Antibody variants against a bacterial GIY-YIG domain-containing protein

The starting design was an antibody Fv modelled against a bacterial GIY-YIG domain-containing protein, with its third heavy-chain loop lying along one of the target's strands.

Target sequence: MYYFYILRCSDSSLYCGMTSNLEKRVGEHNSNSSKGAKYLRSKKPVVLVYSETFPDIKTAMNRELQIKRWTKDKKEALIKGDVELLKKL

Starting design: VH: EVQLVQSGAEVKKPGASVKVSCKASGYTITLWISHWVRQAPGQGLEWIGYIIPQNGETTYRRKFQGRVTMTADTSTSTVYMELSSLRSEDTAVYYCARGPSLSPTTFTLDYWGQGTLVTVSS VL: DVQVTQSPSSLSASVGDRVTITCRSSQSLEYEILGDVLSWYLHKPGKAPQLLIYEASNRASGVPDRFSGSGSGTDFTLTISSLQPEDFATYYCQQGLPGSSTFGQGTKVEIK

A model of the two together, with the target as the first chain:
């Protein structure tokens, strides 16, 4: 199983990623180890606020690439599950 | 080894309240959404609502709005559902369940608790 | 709420039979690139429900190949290609659109 995910950073910004293991990856991002994303080191703690599950890596990667390009407002609508707002943005 | 272990059976009188617990192990509850579903005798499955333990947000099916309260205690990895103003038709097996993702946009339920029988009788 | 209706309400079949259960939604279940947010569950008395199919056609982990899901939009089908003795159960479809979820009324599969 593969996951697309969105983290909320300590500065309220959003970070999109993909992983095969959500618990491990979120832990890595919040740890002092070098395994977490370099971009997030100054933005800890990070909180998982959204995820989607996929049976294969290519579908998860495509979703990450799609959503990374969205505006913050559109990502926030996705996180809230606001389908009508998501369609307008 | 994802497991959801629920509290034991309860017998209640009409007008009382019941609070069912669901202790999670093998996963971190703040990364997932927790749902509650019930089945009355001779009836099908009925979705009650969910809680997002990470922030405490809840959504309840309209039928239960005003009578149900879901809470989470992340320090004990436990979620709760309280149903008030009990009636005989609330007699059911109550299940907690986990979705496969942290998304209020899809409600697939991949792991379920063993169920808690709540009997409401005078 | 989005309503889902199963057909038939019950059926009797023999071991080895092909069994087909339908689920019809009051509105389209297509949601973004996730496809159709429709799940199927197996439920035996005294046991917790078991997820069989998610997103209309994906088998859950550990589910035998004889179970398959198909359909899109408003019309969905669960097929058991060769019924086994352990498949005697009640089957439920579930719509998982945002805001609220609903289950079908169930289909009881009885072994002749």
């Amino acid at each position: 199983m593969y996951y697309f995910y969105i983290l909320r950073c300590s500065d309220s910004s959003l970070y999109c990623g993909m992983t095969s293991n959500l618990e491990k990856r979120v832990g890595e991002h919040n740890s002092n180890s070098s395994k977490g994303a370099k971009y997030l080191r100054s933005k800890k703690p990070v909180v998982l606020v959204y995820s989607e599950t996929f049976p294969d890596i290519k579908t998860a990667m495509n979703r990450e690439l799609q959503i990374k390009r969205w505006t913050k407002d559109k990502k926030e609508a996705l996180i809230k599950g606001d389908v009508e707002l998501l369609k307008k943005l | 080894e994802v497991q959801l272990v629920q509290s034991g059976a309860e017998v209640k009188k009409p007008g009382a309240s019941v609070k069912v617990s669901c202790k999670a192990s093998g996963y971190t509850i703040t990364l997932w959404i927790s749902h509650w579903v019930r089945q009355a005798p001779g009836q099908g499955l009925e979705w009650i609502g969910y809680i997002i333990p990470q922030n405490g947000e809840t959504t309840y099916r309209r039928k239960f709005q005003g009578r149900v309260t879901m809470t989470a205690d992340t320090s004990t990895s436990t979620v709760y559902m309280e149903l008030s103003s009990l009636r005989s038709e609330d007699t059911a097996v109550y299940y907690c369940a986990r979705g496969p993702s942290l998304s209020p946009t899809t409600f697939t339920l991949d792991y379920w608790g063993q169920g808690t029988l709540v009997t409401v009788s005078s | 709420d989005v309503q889902v209706t199963q057909s038939p309400s019950s059926l009797s079949a023999s071991v080895g039979d092909r069994v087909t259960i339908t689920c019809r939604s009051s509105q389209s279940l297509e949601y973004e690139i996730l496809g159709d947010v429709l799940s199927w569950y197996l439920h035996k008395p005294g046991k917790a429900p078991q997820l069989l199919i998610y997103e209309a056609s994906n088998r859950a982990s550990g589910v035998p190949d004889r179970f398959s899901g198909s359909g899109s939009g408003t019309d969905f089908t669960l097929t058991i290609s060769s019924l086994q003795p352990e498949d005697f159960a009640t089957y439920y479809c579930q719509q998982g659109l945002p805001g609220s979820s609903t289950f079908g009324q169930g289909t009881k599969v009885e072994i002749k």

Numbering runs sequentially along each chain. Heavy Leu102 paired its backbone with target Ser51 and rested against target Leu48, Val49 and Tyr50. The first heavy loop reached helical target residues Leu22 and Glu23, while the light chain met target Arg63 and Val83, among others. All structures were computed, and each edit's effect was inferred from a model's assessment of the interface, without measurement.

1. Glutamine went in place of heavy Pro104, which grazed target Ile79, Lys80 and Gly81. Introducing it sharply lowered predicted affinity. The model found no reliable placement for the antibody, possibly because the proline ring had held the loop in shape.

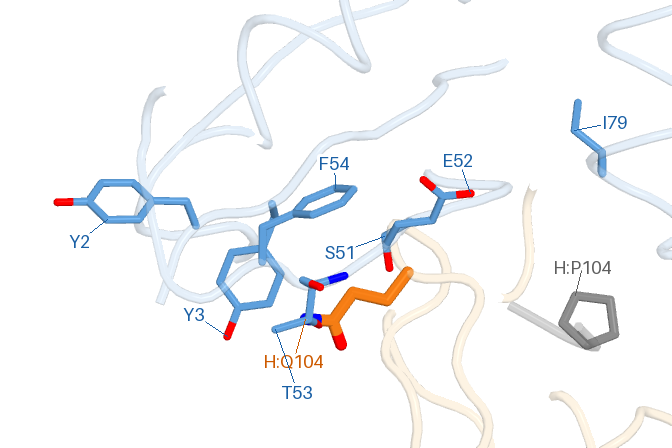
Glutamine (orange) in place of heavy Pro104 (gray), overlaid on the earlier pose, with target residues including Ser51 and Ile79 in blue. The close-ups each come from a single predicted structure, whose polar contacts are dashed; the description keeps to bonds found in a majority of the models.

2. Leucine went in place of heavy Pro100, which had a backbone hydrogen bond to target Thr53, and asparagine in place of heavy Leu102, on the target strand. This variant's affinity was estimated to be higher than the starting design's, and it became the working design. Leu100 kept the bond and added packing against Thr53, while Asn102 kept the Ser51 pairing but lost target Val49 and Tyr50. The new packing may have outweighed that loss, though the edits were not separated.

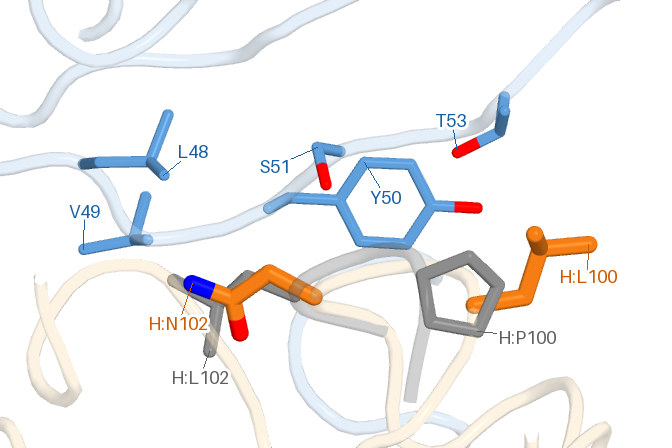
Leucine in place of heavy Pro100 and asparagine in place of heavy Leu102, with target Leu48 to Ser51 and Thr53.

3. Valine went in place of heavy Thr28, which hydrogen-bonded to target Glu23 through both backbone and side chain. The variant showed much poorer predicted binding. No dependable pose emerged. Valine is similar in shape but lacks the hydroxyl, which suggests that the side-chain bond mattered.

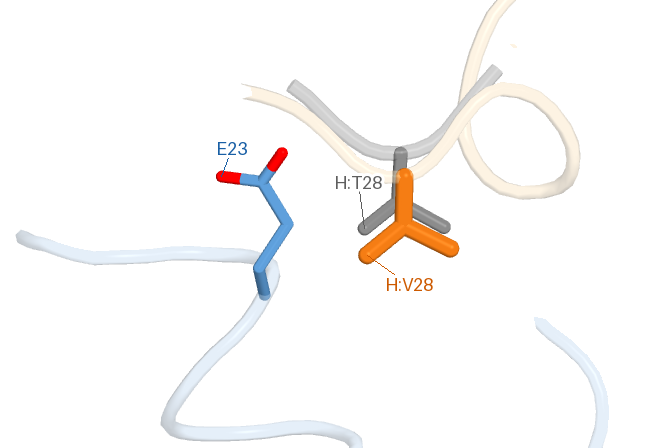
Valine in place of heavy Thr28, with target Glu23.

4. Asparagine went in place of heavy Ser103, which lay against target Tyr50. Introducing it raised predicted affinity, and the edit was carried forward. Asn103 kept that contact and hydrogen-bonded to the backbone of target Ser51, while heavy Pro104 settled against target Ile79. The longer amide probably reached a partner that serine could not.

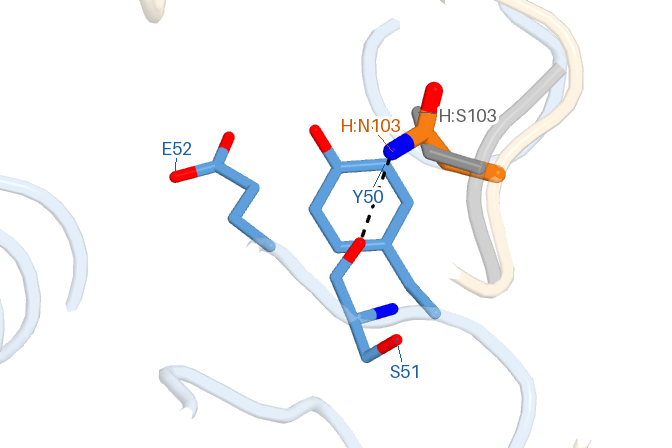
Asparagine in place of heavy Ser103, with target Tyr50, Ser51 and Glu52.

5. Tyrosine went in place of heavy Pro104, now resting on target Ile79 and Lys80. Affinity was estimated to be far below the working design's. The complex could not be modelled with confidence. As with glutamine, a larger side chain and a freer backbone may have unsettled the loop.

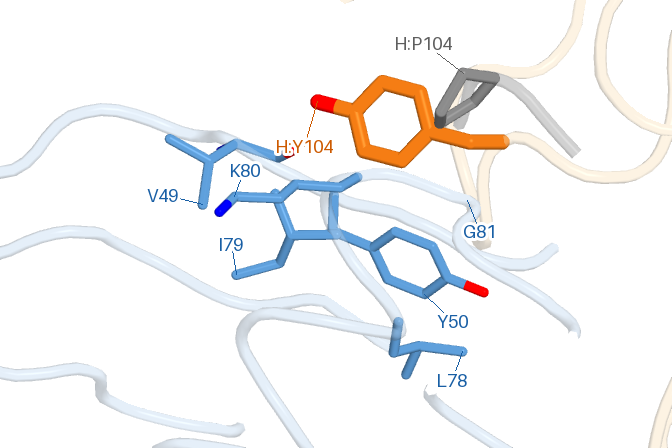
Tyrosine in place of heavy Pro104, overlaid on the earlier pose, with target Tyr50 and Leu78 to Gly81.

6. Leucine went in place of heavy Tyr27, which brushed target Glu23, and isoleucine in place of heavy Leu31, which contacted target Glu23, Val26 and Leu48. The variant showed much poorer modelled binding. Its pose was uncertain, and either the lost ring or isoleucine's branching near the backbone could have disturbed the first heavy loop.

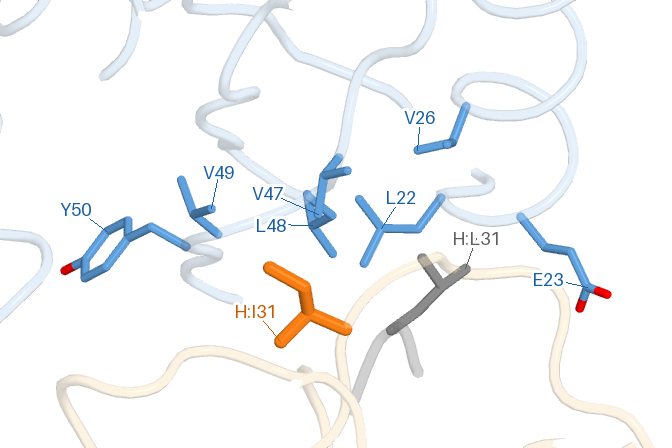
Isoleucine in place of heavy Leu31, overlaid on the earlier pose, with target Glu23, Val26 and Leu48.

7. Methionine went in place of light Glu32, which had begun in a salt bridge with target Arg63 but now had no consistent partner. Introducing it lowered predicted affinity. Methionine found no lasting partner either, so the contacts did not explain the loss.

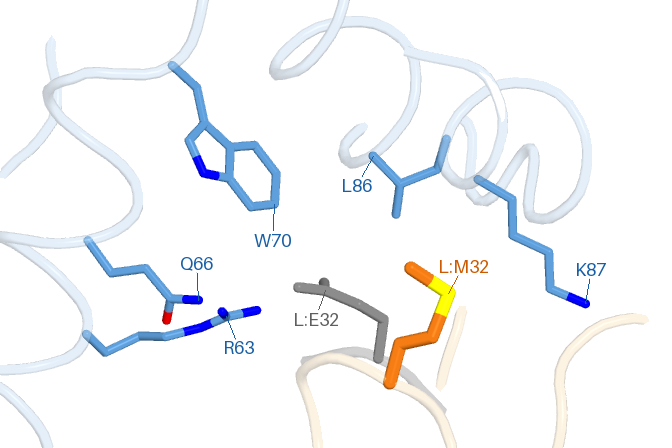
Methionine in place of light Glu32, with target Arg63, Gln66 and Trp70.

8. Leucine went in place of heavy Ser101, which hydrogen-bonded to the backbone and side chain of target Thr53, and threonine in place of the unengaged light Glu32. Estimated affinity fell far below the working design's. Leu101 lay against target Leu48 and Val49 and took over the Ser51 pairing from heavy Asn102, while heavy Leu100 lost its bond to Thr53. Light Thr32 remained unengaged. The heavy loop appeared to have slipped along the strand, perhaps to bury the new leucine, though neither edit was tested alone.

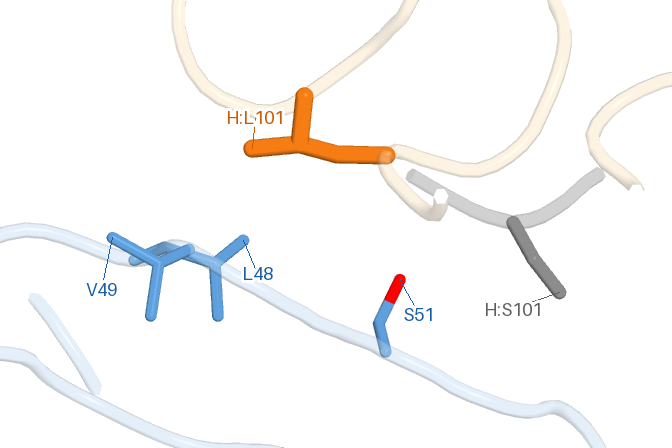
Leucine in place of heavy Ser101, with the earlier binder overlaid on the new pose beside target Leu48, Val49 and Ser51.

9. Leucine went in place of heavy Asn102, which touched target Leu48 and paired with Ser51, and aspartate in place of light Ile33, which leaned on target Arg63 and Leu78. The variant showed much poorer predicted binding. It had no trustworthy pose. Putting a charge where isoleucine had packed could have been costly, but this design alone could not assign the loss.

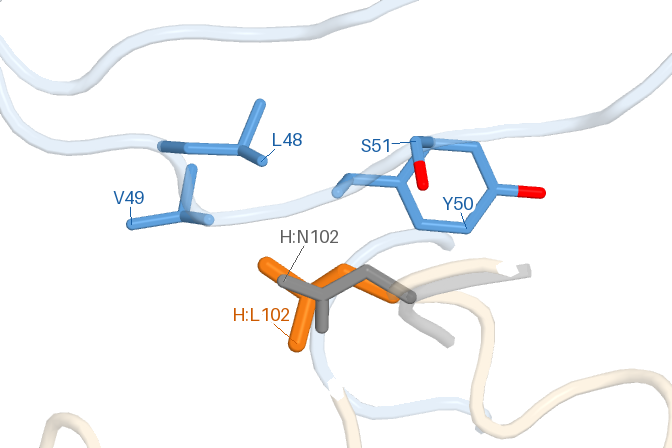
Leucine in place of heavy Asn102, with target Leu48 to Ser51.

10. Proline went in place of heavy Leu100, which bonded to and packed against target Thr53, and valine in place of heavy Thr105, which touched target Gly81. Introducing the pair greatly lowered predicted affinity. The model could not settle on a placement. Losing the leucine's packing, the threonine's hydroxyl or both may have been responsible.

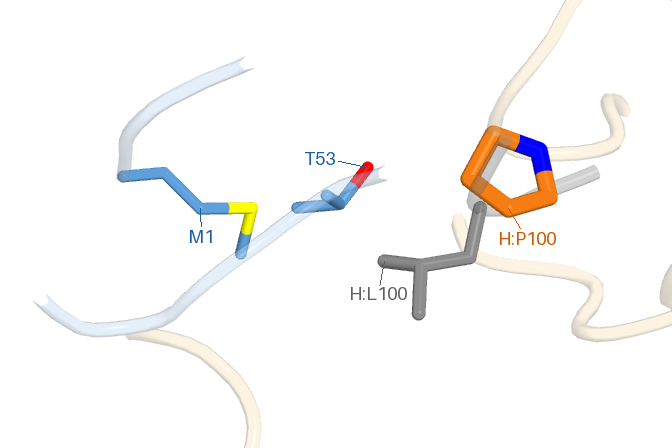
Proline in place of heavy Leu100, with target Met1 and Thr53.

11. Threonine went in place of heavy Ser101, the hydrogen-bond partner of target Thr53, and arginine in place of light Ile33, beside target Arg63 and Leu78. Affinity was estimated to be far lower than the working design's. Thr101 touched target Ser51, Glu52 and Thr53 without serine's bonds, and Arg33 lay against target Gln66 instead. The added methyl may have misdirected the hydroxyl, or target Arg63 may have repelled the arginine.

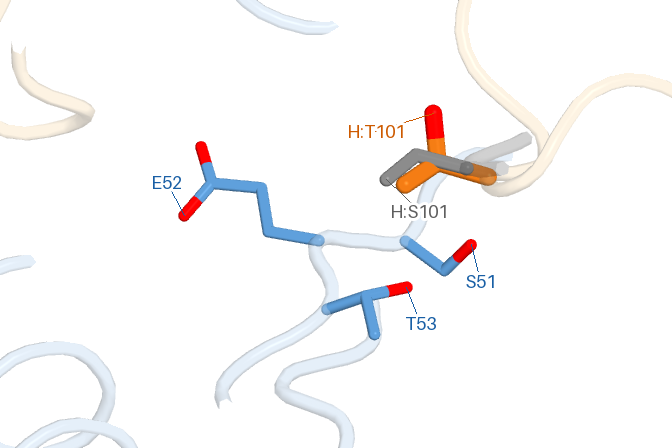
Threonine in place of heavy Ser101, with target Ser51, Glu52 and Thr53.

12. Proline went in place of heavy Asn102, paired with target Ser51, and threonine in place of light Tyr54, a framework residue skimming target Met1 and Thr53 to Pro55. The variant showed much poorer computed binding. No convincing complex formed in the model. Proline lacks the backbone amide hydrogen used in strand pairing, a plausible cause, although the lost tyrosine may have contributed.

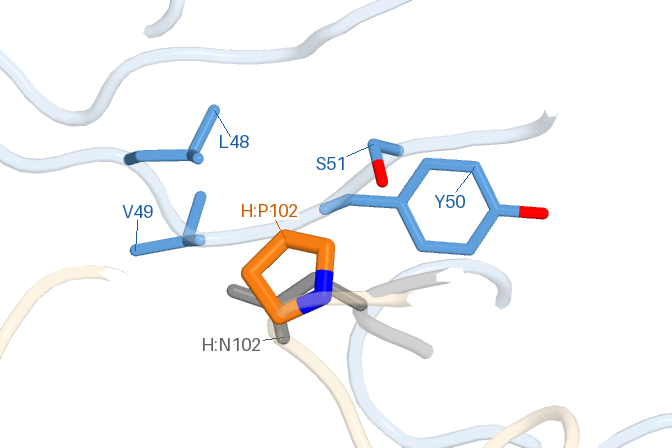
Proline in place of heavy Asn102, with target Leu48 to Ser51.

13. Glycine went in place of heavy Ser101, which hydrogen-bonded to target Thr53. Introducing it lowered predicted affinity. Gly101 made only glancing contact with target Ser51 and Thr53. Every replacement tried here had lost serine's bonds to Thr53, suggesting that a small, well-aimed hydroxyl suited the site.

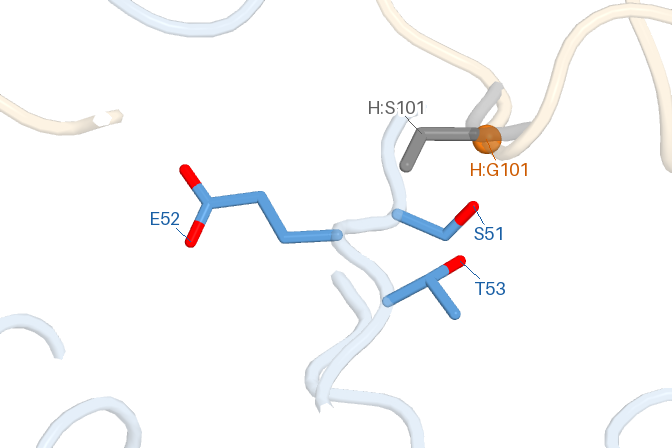
Glycine in place of heavy Ser101, with target Ser51, Glu52 and Thr53.

14. Leucine went in place of heavy Asn102, at target Leu48 and Ser51, this time alone. Affinity was estimated to be higher than the working design's, and the edit was kept. Leu102 preserved the backbone pairing and regained target Val49 and Tyr50, probably covering this nonpolar patch better. Heavy Asn103 moved its hydrogen bond from target Ser51 to Tyr50, and heavy Pro104 eased off target Ile79. The result implicated light Asp33 in the loss in design 9, and suggested that heavy Leu100 had supplied the gain in design 2.

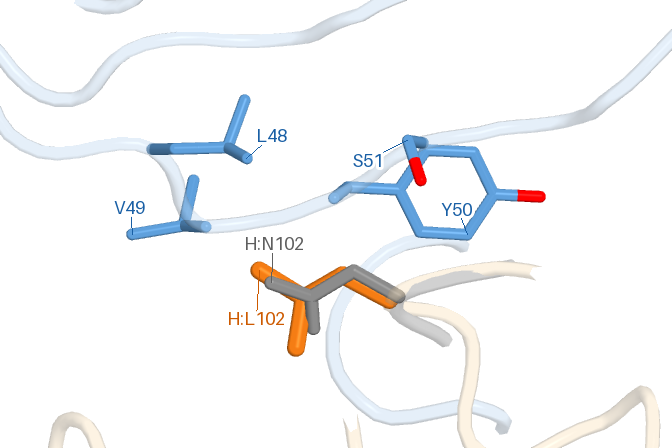
Leucine in place of heavy Asn102, with target Leu48, Val49, Tyr50 and Ser51.

15. Tryptophan went in place of heavy Leu31, which sat against target Glu23 and Leu48, and asparagine in place of light Leu34, which just reached target Glu52. The variant showed poorer predicted binding. Trp31 added contact with target Val26, Asn34 stayed marginal, and heavy Gln54 exchanged packing against target Val47 for a bond to the Leu48 backbone. These shifts gave no clear reason for the decline.

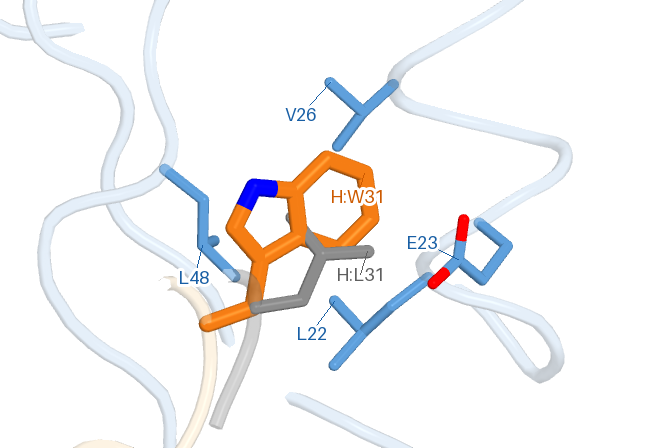
Tryptophan in place of heavy Leu31, with target Leu22, Glu23, Val26 and Leu48.

16. Arginine went in place of heavy Tyr27, at the fringe of target Glu23. Introducing it sharply lowered predicted affinity. Arg27 also only grazed the glutamate, while heavy Trp32 lost its contacts with target Tyr3 and Leu22. The tyrosine probably supported the loop that positioned Trp32, which would also fit design 6.

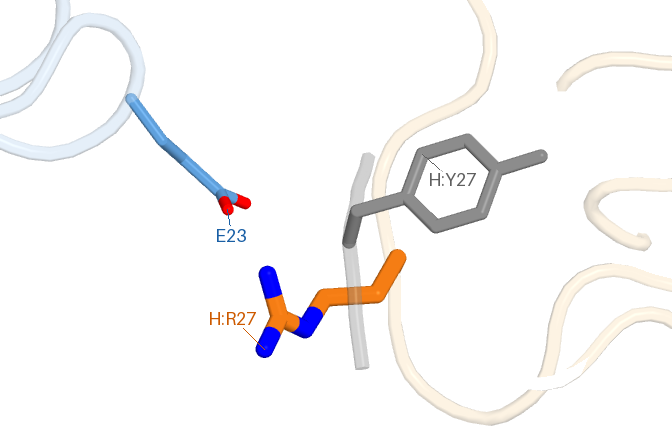
Arginine in place of heavy Tyr27, with target Glu23.

Design 14 was the best overall, with a confidently modelled interface and far better predicted binding than the start. It carried leucine in place of heavy Pro100 and asparagine in place of heavy Ser103, with heavy Leu102 restored.

Final design: VH: EVQLVQSGAEVKKPGASVKVSCKASGYTITLWISHWVRQAPGQGLEWIGYIIPQNGETTYRRKFQGRVTMTADTSTSTVYMELSSLRSEDTAVYYCARGLSLNPTTFTLDYWGQGTLVTVSS VL: DVQVTQSPSSLSASVGDRVTITCRSSQSLEYEILGDVLSWYLHKPGKAPQLLIYEASNRASGVPDRFSGSGSGTDFTLTISSLQPEDFATYYCQQGLPGSSTFGQGTKVEIK

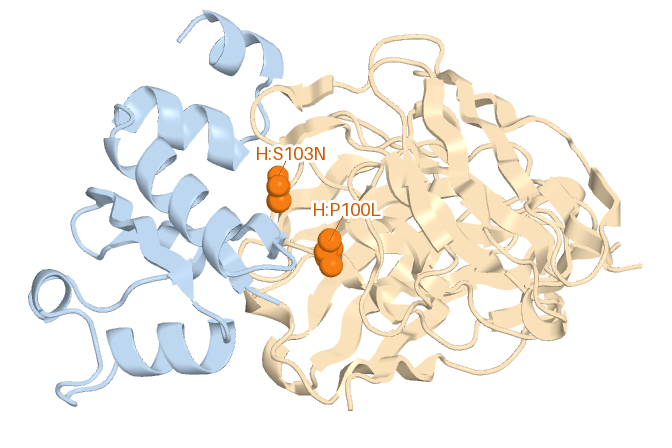
The final complex, with the target pale blue, the binder pale orange, and heavy Leu100 and Asn103 as orange spheres.

The predictions favored a third heavy loop aligned with the target strand from Leu48 to Thr53. That meant leucine at heavy 100 against target Thr53, serine at 101 hydrogen-bonding to the same residue, leucine at 102 covering target Leu48 to Tyr50 while pairing with Ser51, and asparagine at 103 engaging target Tyr50. Around this core they favored the hydroxyl of heavy Thr28 at target Glu23, heavy Trp32 against target Tyr3 and Leu22, and nonpolar light Ile33 beside target Arg63. They also favored keeping heavy Tyr27, heavy Pro104 and light Glu32, despite little direct contact. They disfavored enlarging or removing the side chain at heavy 101 and placing aspartate at light 33. Arginine at light 33, proline at heavy 100 or 102, and replacements for heavy Leu31 also looked unfavorable, though that evidence came only from paired edits.